# Substitutions in a minibinder against a Lactobacillales minor capsid protein

Target, a minor capsid protein from Lactobacillales: MDLTERLVESINTIIDLPIKCKIGYLTKAETLCAYPLPGGRTLSEDWAGNKERESQFEIGITTKDQKLADQTLWKIANHIDRLQDTHGLVSRDQGFELETIELTGMPYISDQDIQGYSTYLLTIKIMYLQRSERI

Starting minibinder: MSPEARARLARRAKLFQELAMFRLQVVANALKRGEFDPEEFAEAKRQLEEIKRRFPGVDYSALEREIERIERAAQ

Computed backbone of the complex, before any changes:
Amino acid sequence: MDLTERLVESINTIIDLPIKCKIGYLTKAETLCAYPLPGGRTLSEDWAGNKERESQFEIGITTKDQKLADQTLWKIANHIDRLQDTHGLVSRDQGFELETIELTGMPYISDQDIQGYSTYLLTIKIMYLQRSERI
Amino acid sequence: MSPEARARLARRAKLFQELAMFRLQVVANALKRGEFDPEEFAEAKRQLEEIKRRFPGVDYSALEREIERIERAAQ
């Protein structure tokens, strides 16, 4: 099921995004990452085992440059806010069908290290149908 | 409008207000360093006007006060 891959791919279609987004881990360098948060839940399940799921994702940028963080988060927030109306995430492996996508938390400084790097976070909630079997 | 749709609209409005404040804080910090860019401040103000059109009926007084503070400091 390729939900995270399609989310990151969608973010990387943003015109003039200053940093390419990747799946996974924040590093000590200037990075933009997206990753699922724990605590997703199943809202319903049908006879075939298809599940209506709710998952949260976190998008984080680590940088010394507050302007870069602002520009990046603004572009991502607008992009996500528009996705609901465009059916903007489509599975390539038939693993999910998007129902809703919504920004839920925004933005804050999570850390600042001695070298001046701060982390800014954006949280989103995605509701989707997860197919029971892969083809 | 349903209660659920109203709640979603309020969350979206709050989110974009936080972004607008963050942008104004970036401008204010640059001003303190002597690096004020009037075009970036103008863009921040234009984006607030867009937010107001998109989310009417919301209290923008905190953002307006921050704009006034920056304007006075930049004179």

All structures here were predicted, and every effect on binding was computed from them rather than measured.

## Round 1: R to L at position 12

The binder's R12, on helix 1, formed a salt bridge with target D81. With L there, the design ranked worse. L12 lay against target L103, but the salt bridge was gone and binder F16 lost touch with D81. The new nonpolar contact apparently could not repay those losses.

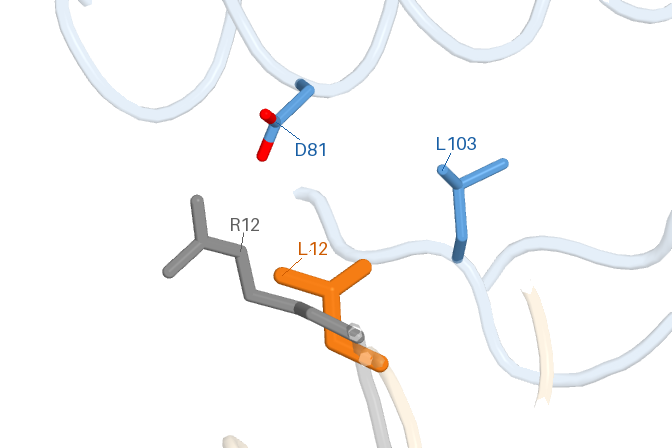
R to L at position 12 beside target D81 and L103, with the old side chain gray, the new one orange and target residues blue. In every panel, a dashed line is a polar contact in that particular model; a bond that most other predictions lack is treated as absent in the text.

## Round 2: F to L at position 41

F41, on the binder's helix 2, had no steady contact with the target. Changing it to L was predicted to improve binding, and this became the working design. L41 made no steady contact either, so the interface does not explain the gain.

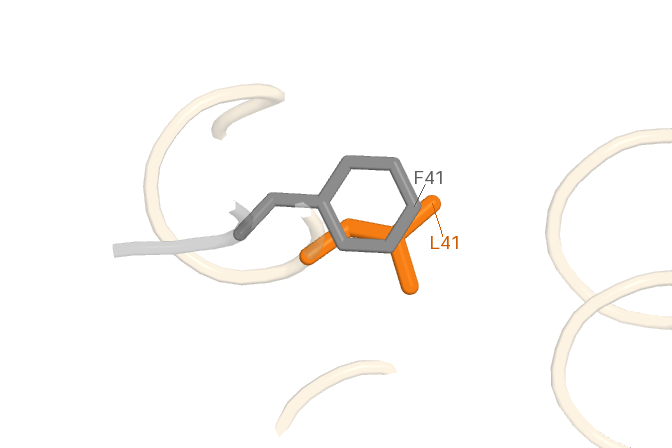
F to L at position 41, with no target residue near enough to draw.

## Round 3: F to D at position 22, N to R at position 29

On binder helix 1, F22 rested against target A69, D70, M106 and Y120, while N29 hydrogen-bonded to target Q66. The double substitution ranked far worse. The binder could not be placed with confidence. Putting a carboxylate beside D70 and a largely nonpolar patch was plausibly costly, though R29 may have contributed.

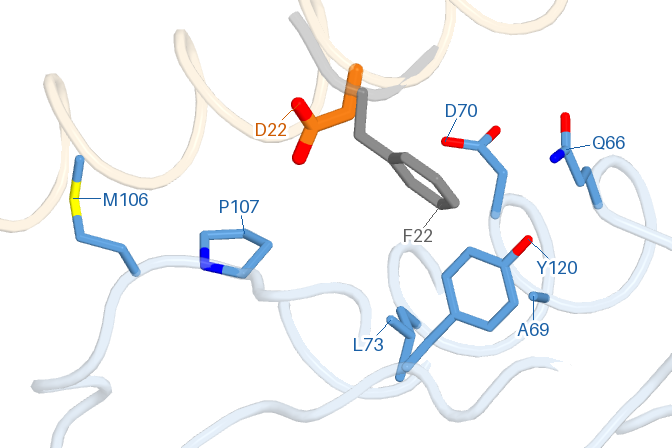
F to D at position 22, with target residues including A69, D70, M106 and Y120.

## Round 4: F to G at position 16

The ring of binder F16, on helix 1, touched target W74, A77, N78, D81 and L103. Predicted affinity was far lower with G. No reliable binding pose emerged. Glycine removes the whole side chain and can destabilize a helix, so F16 was probably a central anchor.

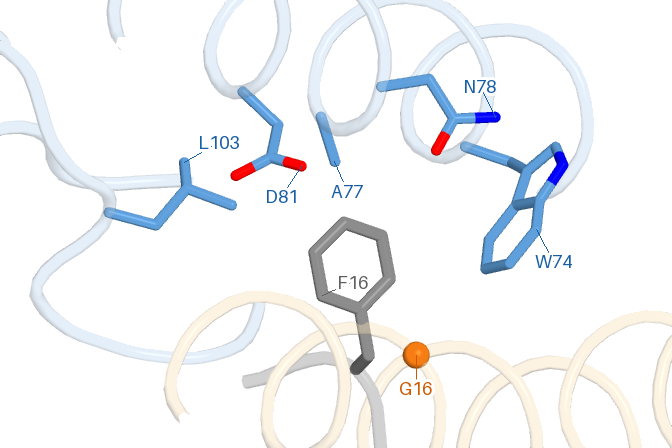
F to G at position 16, with target W74, A77, N78, D81 and L103.

## Round 5: Q to A at position 25, R to K at position 54

Binder Q25, on helix 1, had no consistent target partner, whereas R54, on helix 2, hydrogen-bonded to target N78 and formed a salt bridge with D81. Predicted binding was reduced. A25 remained uninvolved, and K54 kept only the salt bridge. Arginine's branched tip may serve two partners better than lysine's single amine, although neither substitution was tried alone.

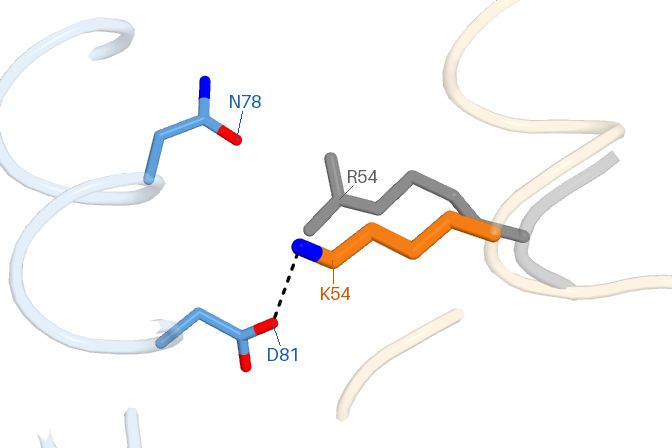
R to K at position 54, with target N78 and D81.

## Round 6: A to S at position 20, F to K at position 22

Binder A20, on helix 1, grazed target W74, and F22 covered the patch around target A69 and Y120. This variant was expected to be a much weaker binder. S20 had no steady contact, K22 only brushed target D70 and P107, and binder N29 lost its hydrogen bond to Q66. A positive charge seemed a poor replacement for the ring, even near acidic D70, though S20 may share responsibility.

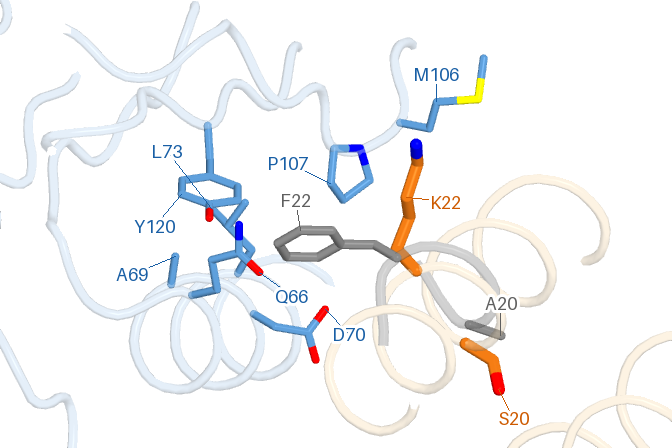
F to K at position 22, made with A to S at position 20, near target A69, D70, P107 and Y120.

## Round 7: F to L at position 22, Q to E at position 47

Binder F22 contacted target A69, D70, M106 and Y120, and Q47, on helix 2, leaned on target W74. The pair was predicted to impair binding. L22 met target P107 and I109 instead, and E47 hardly reached W74. Binder E18 and R23 gained contacts with P107 and W74, respectively, but these apparently did not make up for the original packing.

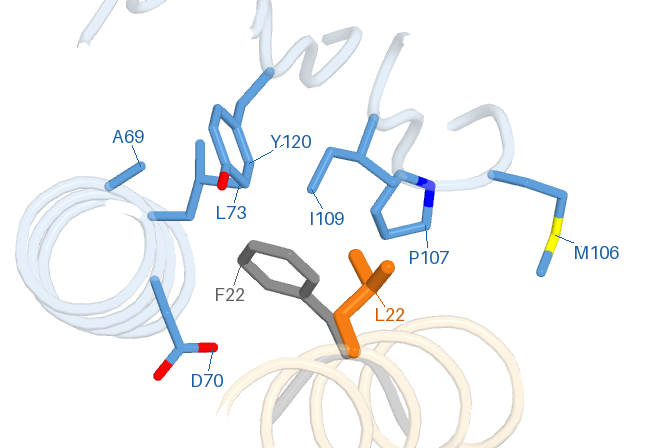
F to L at position 22, with target residues including A69, P107, I109 and Y120.

## Round 8: F to Y at position 16, F to L at position 22

These substitutions replaced the binder's rings beside target W74 and Y120, respectively. The design ranked far worse. Y16 still touched W74 and D81 and hydrogen-bonded to target N78 and the A77 backbone, but it lost L103, and binder R54 lost its bond to N78. L22 again moved to P107 and I109. The added hydroxyl may have competed with R54, although its effect cannot be separated from that of L22.

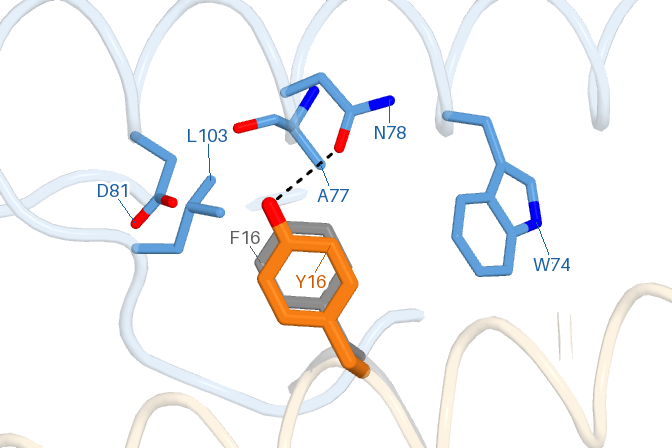
F to Y at position 16, with target W74, A77, N78, D81 and L103.

## Round 9: E to Y at position 18, N to Q at position 29

Binder E18, on helix 1, lightly touched target M106, and N29 hydrogen-bonded to target Q66. Predicted affinity was lower. Y18 spread over target M106, P107 and I109, while Q29 only skimmed Q66. The longer amide may have been badly placed for the hydrogen bond, and the extra packing did not rescue the pair.

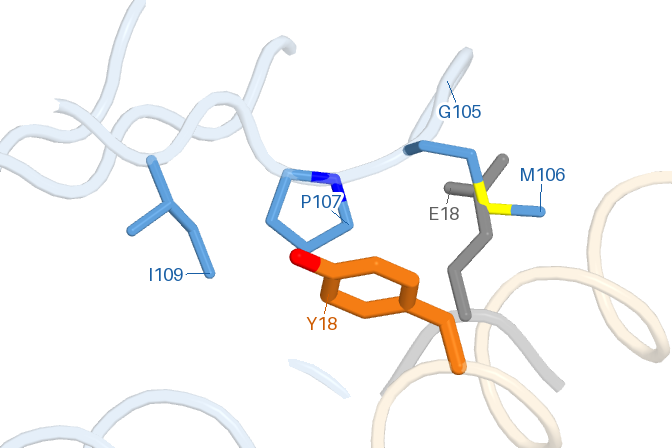
E to Y at position 18, with target G105, M106, P107 and I109.

## Round 10: R to K at position 23, V to F at position 58

Binder R23, on helix 1, lay against target D70 in a salt bridge, while V58, in a loop, had no steady target contact. The variant ranked better and became the working design. K23 preserved both interactions with D70, and F58 found no steady partner. The contacts explain neither the gain nor which substitution supplied it.

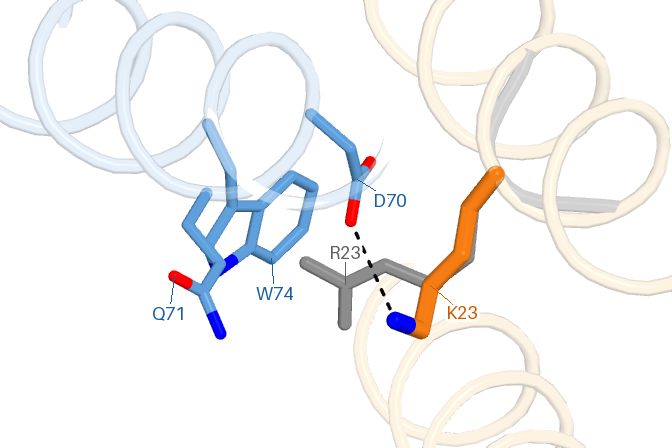
R to K at position 23, with target D70, Q71 and W74.

## Round 11: L to V at position 15, F to L at position 22

Binder L15, on helix 1, sat against target L103 and G105, and F22 now touched A69, D70 and Y120. A weaker binder was expected from this pair. V15 retained only L103, and L22 made just glancing contact with target D70 and L73. As in the earlier L22 variants, leucine seemed unable to fill the ring's place, though V15 also gave up a contact.

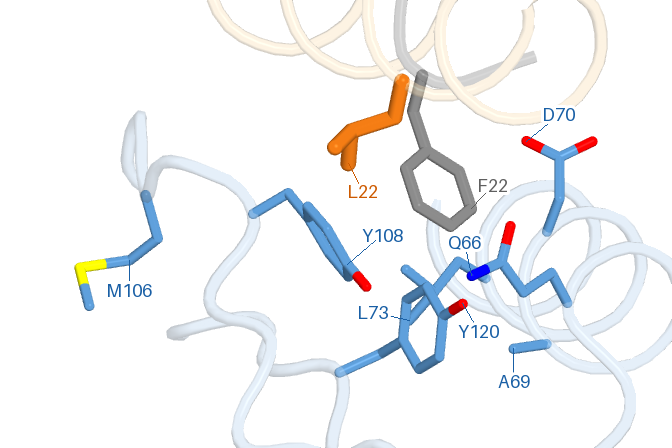
F to L at position 22, with target residues including A69, D70, L73 and Y120.

## Round 12: A to L at position 20

In the working design, binder A20 had no steady target contact. Predicted binding was essentially unchanged with L, and the substitution was not kept. L20 only brushed target W74, probably too lightly to matter.

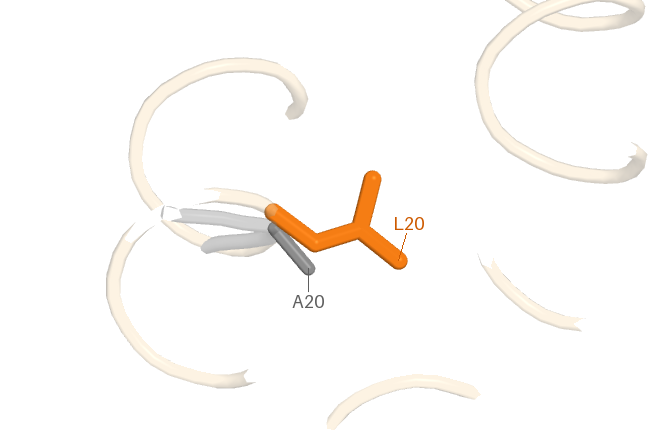
A to L at position 20, with no target residue close enough to draw.

## Round 13: Q to E at position 47

Binder Q47, which rested on target W74, was now changed alone. The design ranked worse. E47 still lay against W74, suggesting that the cost came from placing a negative charge beside the electron-rich ring, on a target helix that also carries D70 and D81.

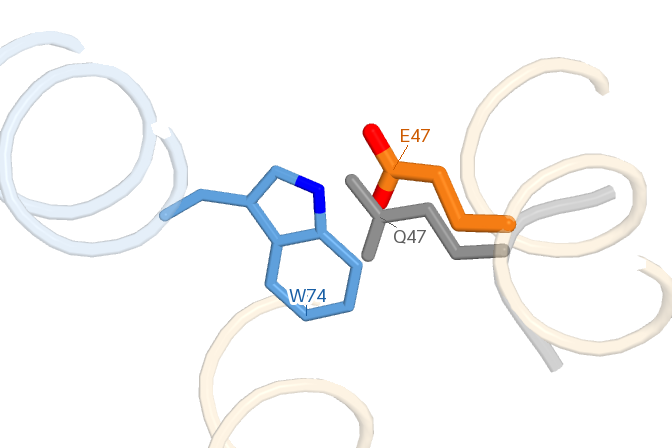
Q to E at position 47, with target W74.

## Round 14: F to L at position 16, R to L at position 54

Binder F16 occupied the site between target W74 and L103, and R54 engaged target N78 and D81. Predicted binding was greatly reduced. The models gave no dependable placement of the binder. Losing the ring and the neighboring polar bonds together probably undermined this part of the interface.

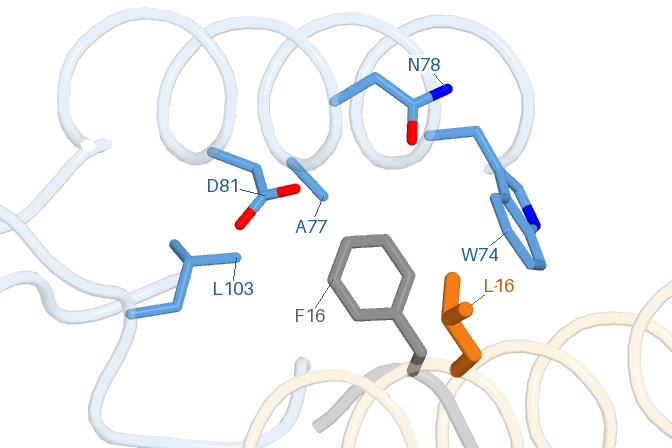
F to L at position 16, with target W74, A77, N78, D81 and L103.

## Round 15: L to W at position 19

Binder L19, on helix 1, nestled against target W74 and M106. Tryptophan was predicted to impair binding. W19 added contacts with target L73, A77 and P107 and a hydrogen bond to D70. Despite some other new bonds, binder F22 lost A69 and D70, binder R11 lost its salt bridge with target E102, and binder R54 approached the like-charged target R82. The bulky ring probably shifted the binder out of its fit.

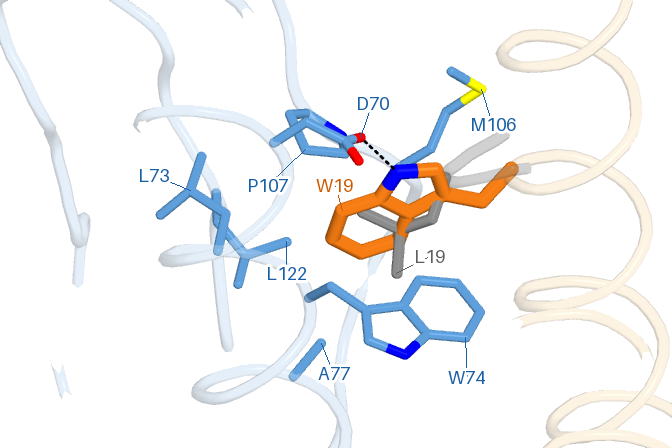
L to W at position 19, with target residues including D70, L73, W74 and M106.

## Round 16: L to V at position 15, E to Y at position 40

Binder L15 touched target L103 and G105, and E40, on helix 2, lay against target K67 in a salt bridge. Predicted affinity was higher, making this the working design. V15 contacted target L103 and T104, and binder E18 gained a hydrogen bond to the M106 backbone. Y40 stayed against K67 and hydrogen-bonded to target D70. Tyrosine may suit a lysine's long stem with an acid nearby, but neither substitution can be credited alone.

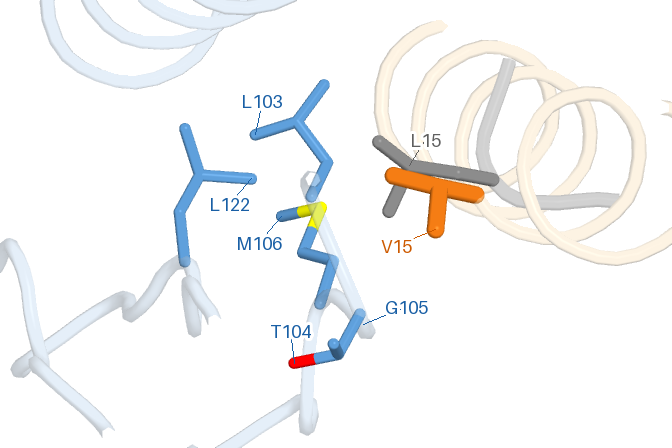
L to V at position 15, with target residues including L103, T104, G105 and M106.

## Round 17: F to T at position 16, V to H at position 26

Binder F16 spanned its site from target W74 to L103, and V26, on helix 1, touched target Q66 and K67. This combination ranked far worse. T16 kept only W74, while H26 contacted Q66 and hydrogen-bonded to D70. Binder V15, E18 and L19 also lost interactions with target T104 or M106. Given the glycine result, losing the ring was the likelier cause.

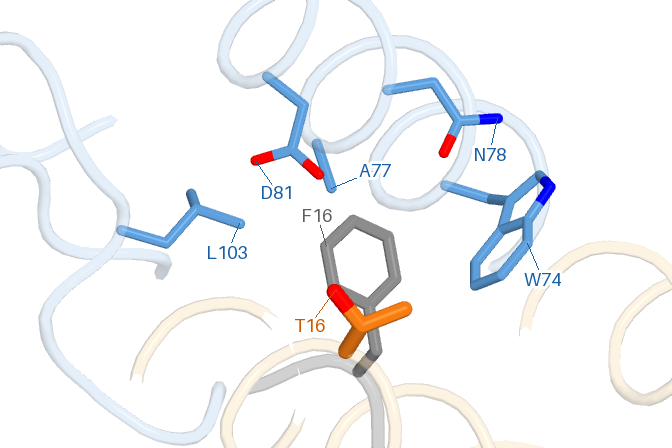
F to T at position 16, with target W74, A77, N78, D81 and L103.

## The final design

The best design came from round 16 and carried V15, K23, Y40, L41 and F58. It ranked far better than the start, and its interface was predicted with confidence.

Final sequence: MSPEARARLARRAKVFQELAMFKLQVVANALKRGEFDPEYLAEAKRQLEEIKRRFPGFDYSALEREIERIERAAQ

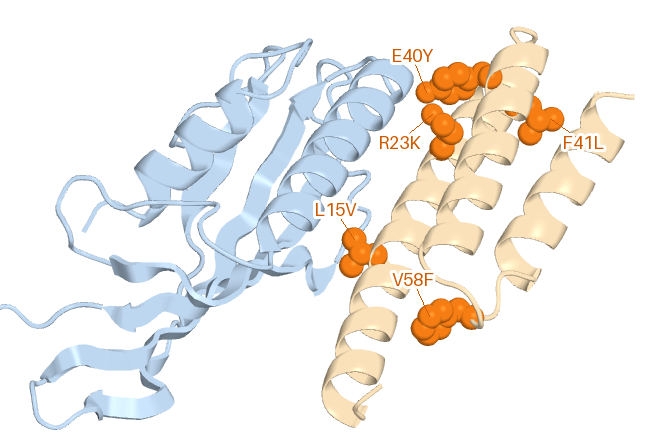
The final complex, with the target pale blue, the binder pale orange and side chains that differ from the start as orange spheres.

## What this target wants from a binder

The predictions favor two phenylalanines on binder helix 1: F16 between target W74 and L103, and F22 against target A69, D70, M106 and Y120. Every variant lacking either ranked worse, although F22 was never changed alone. Between them, position 19 favors leucine over bulky tryptophan.

Around this core, the models favor binder R12 and R54 for target D81, with R54 also reaching N78, and a positive side chain at position 23 for target D70. Neutral amides suit position 29, where N bonds to target Q66, and position 47, where Q rests on W74. Binder V15 and Y40 were favored as a pair, while the gains involving L41 and F58 remain unexplained.

The predictions argue against replacing either ring with a small or charged residue, putting an acid at position 47, and adding contacts at the expense of the existing fit.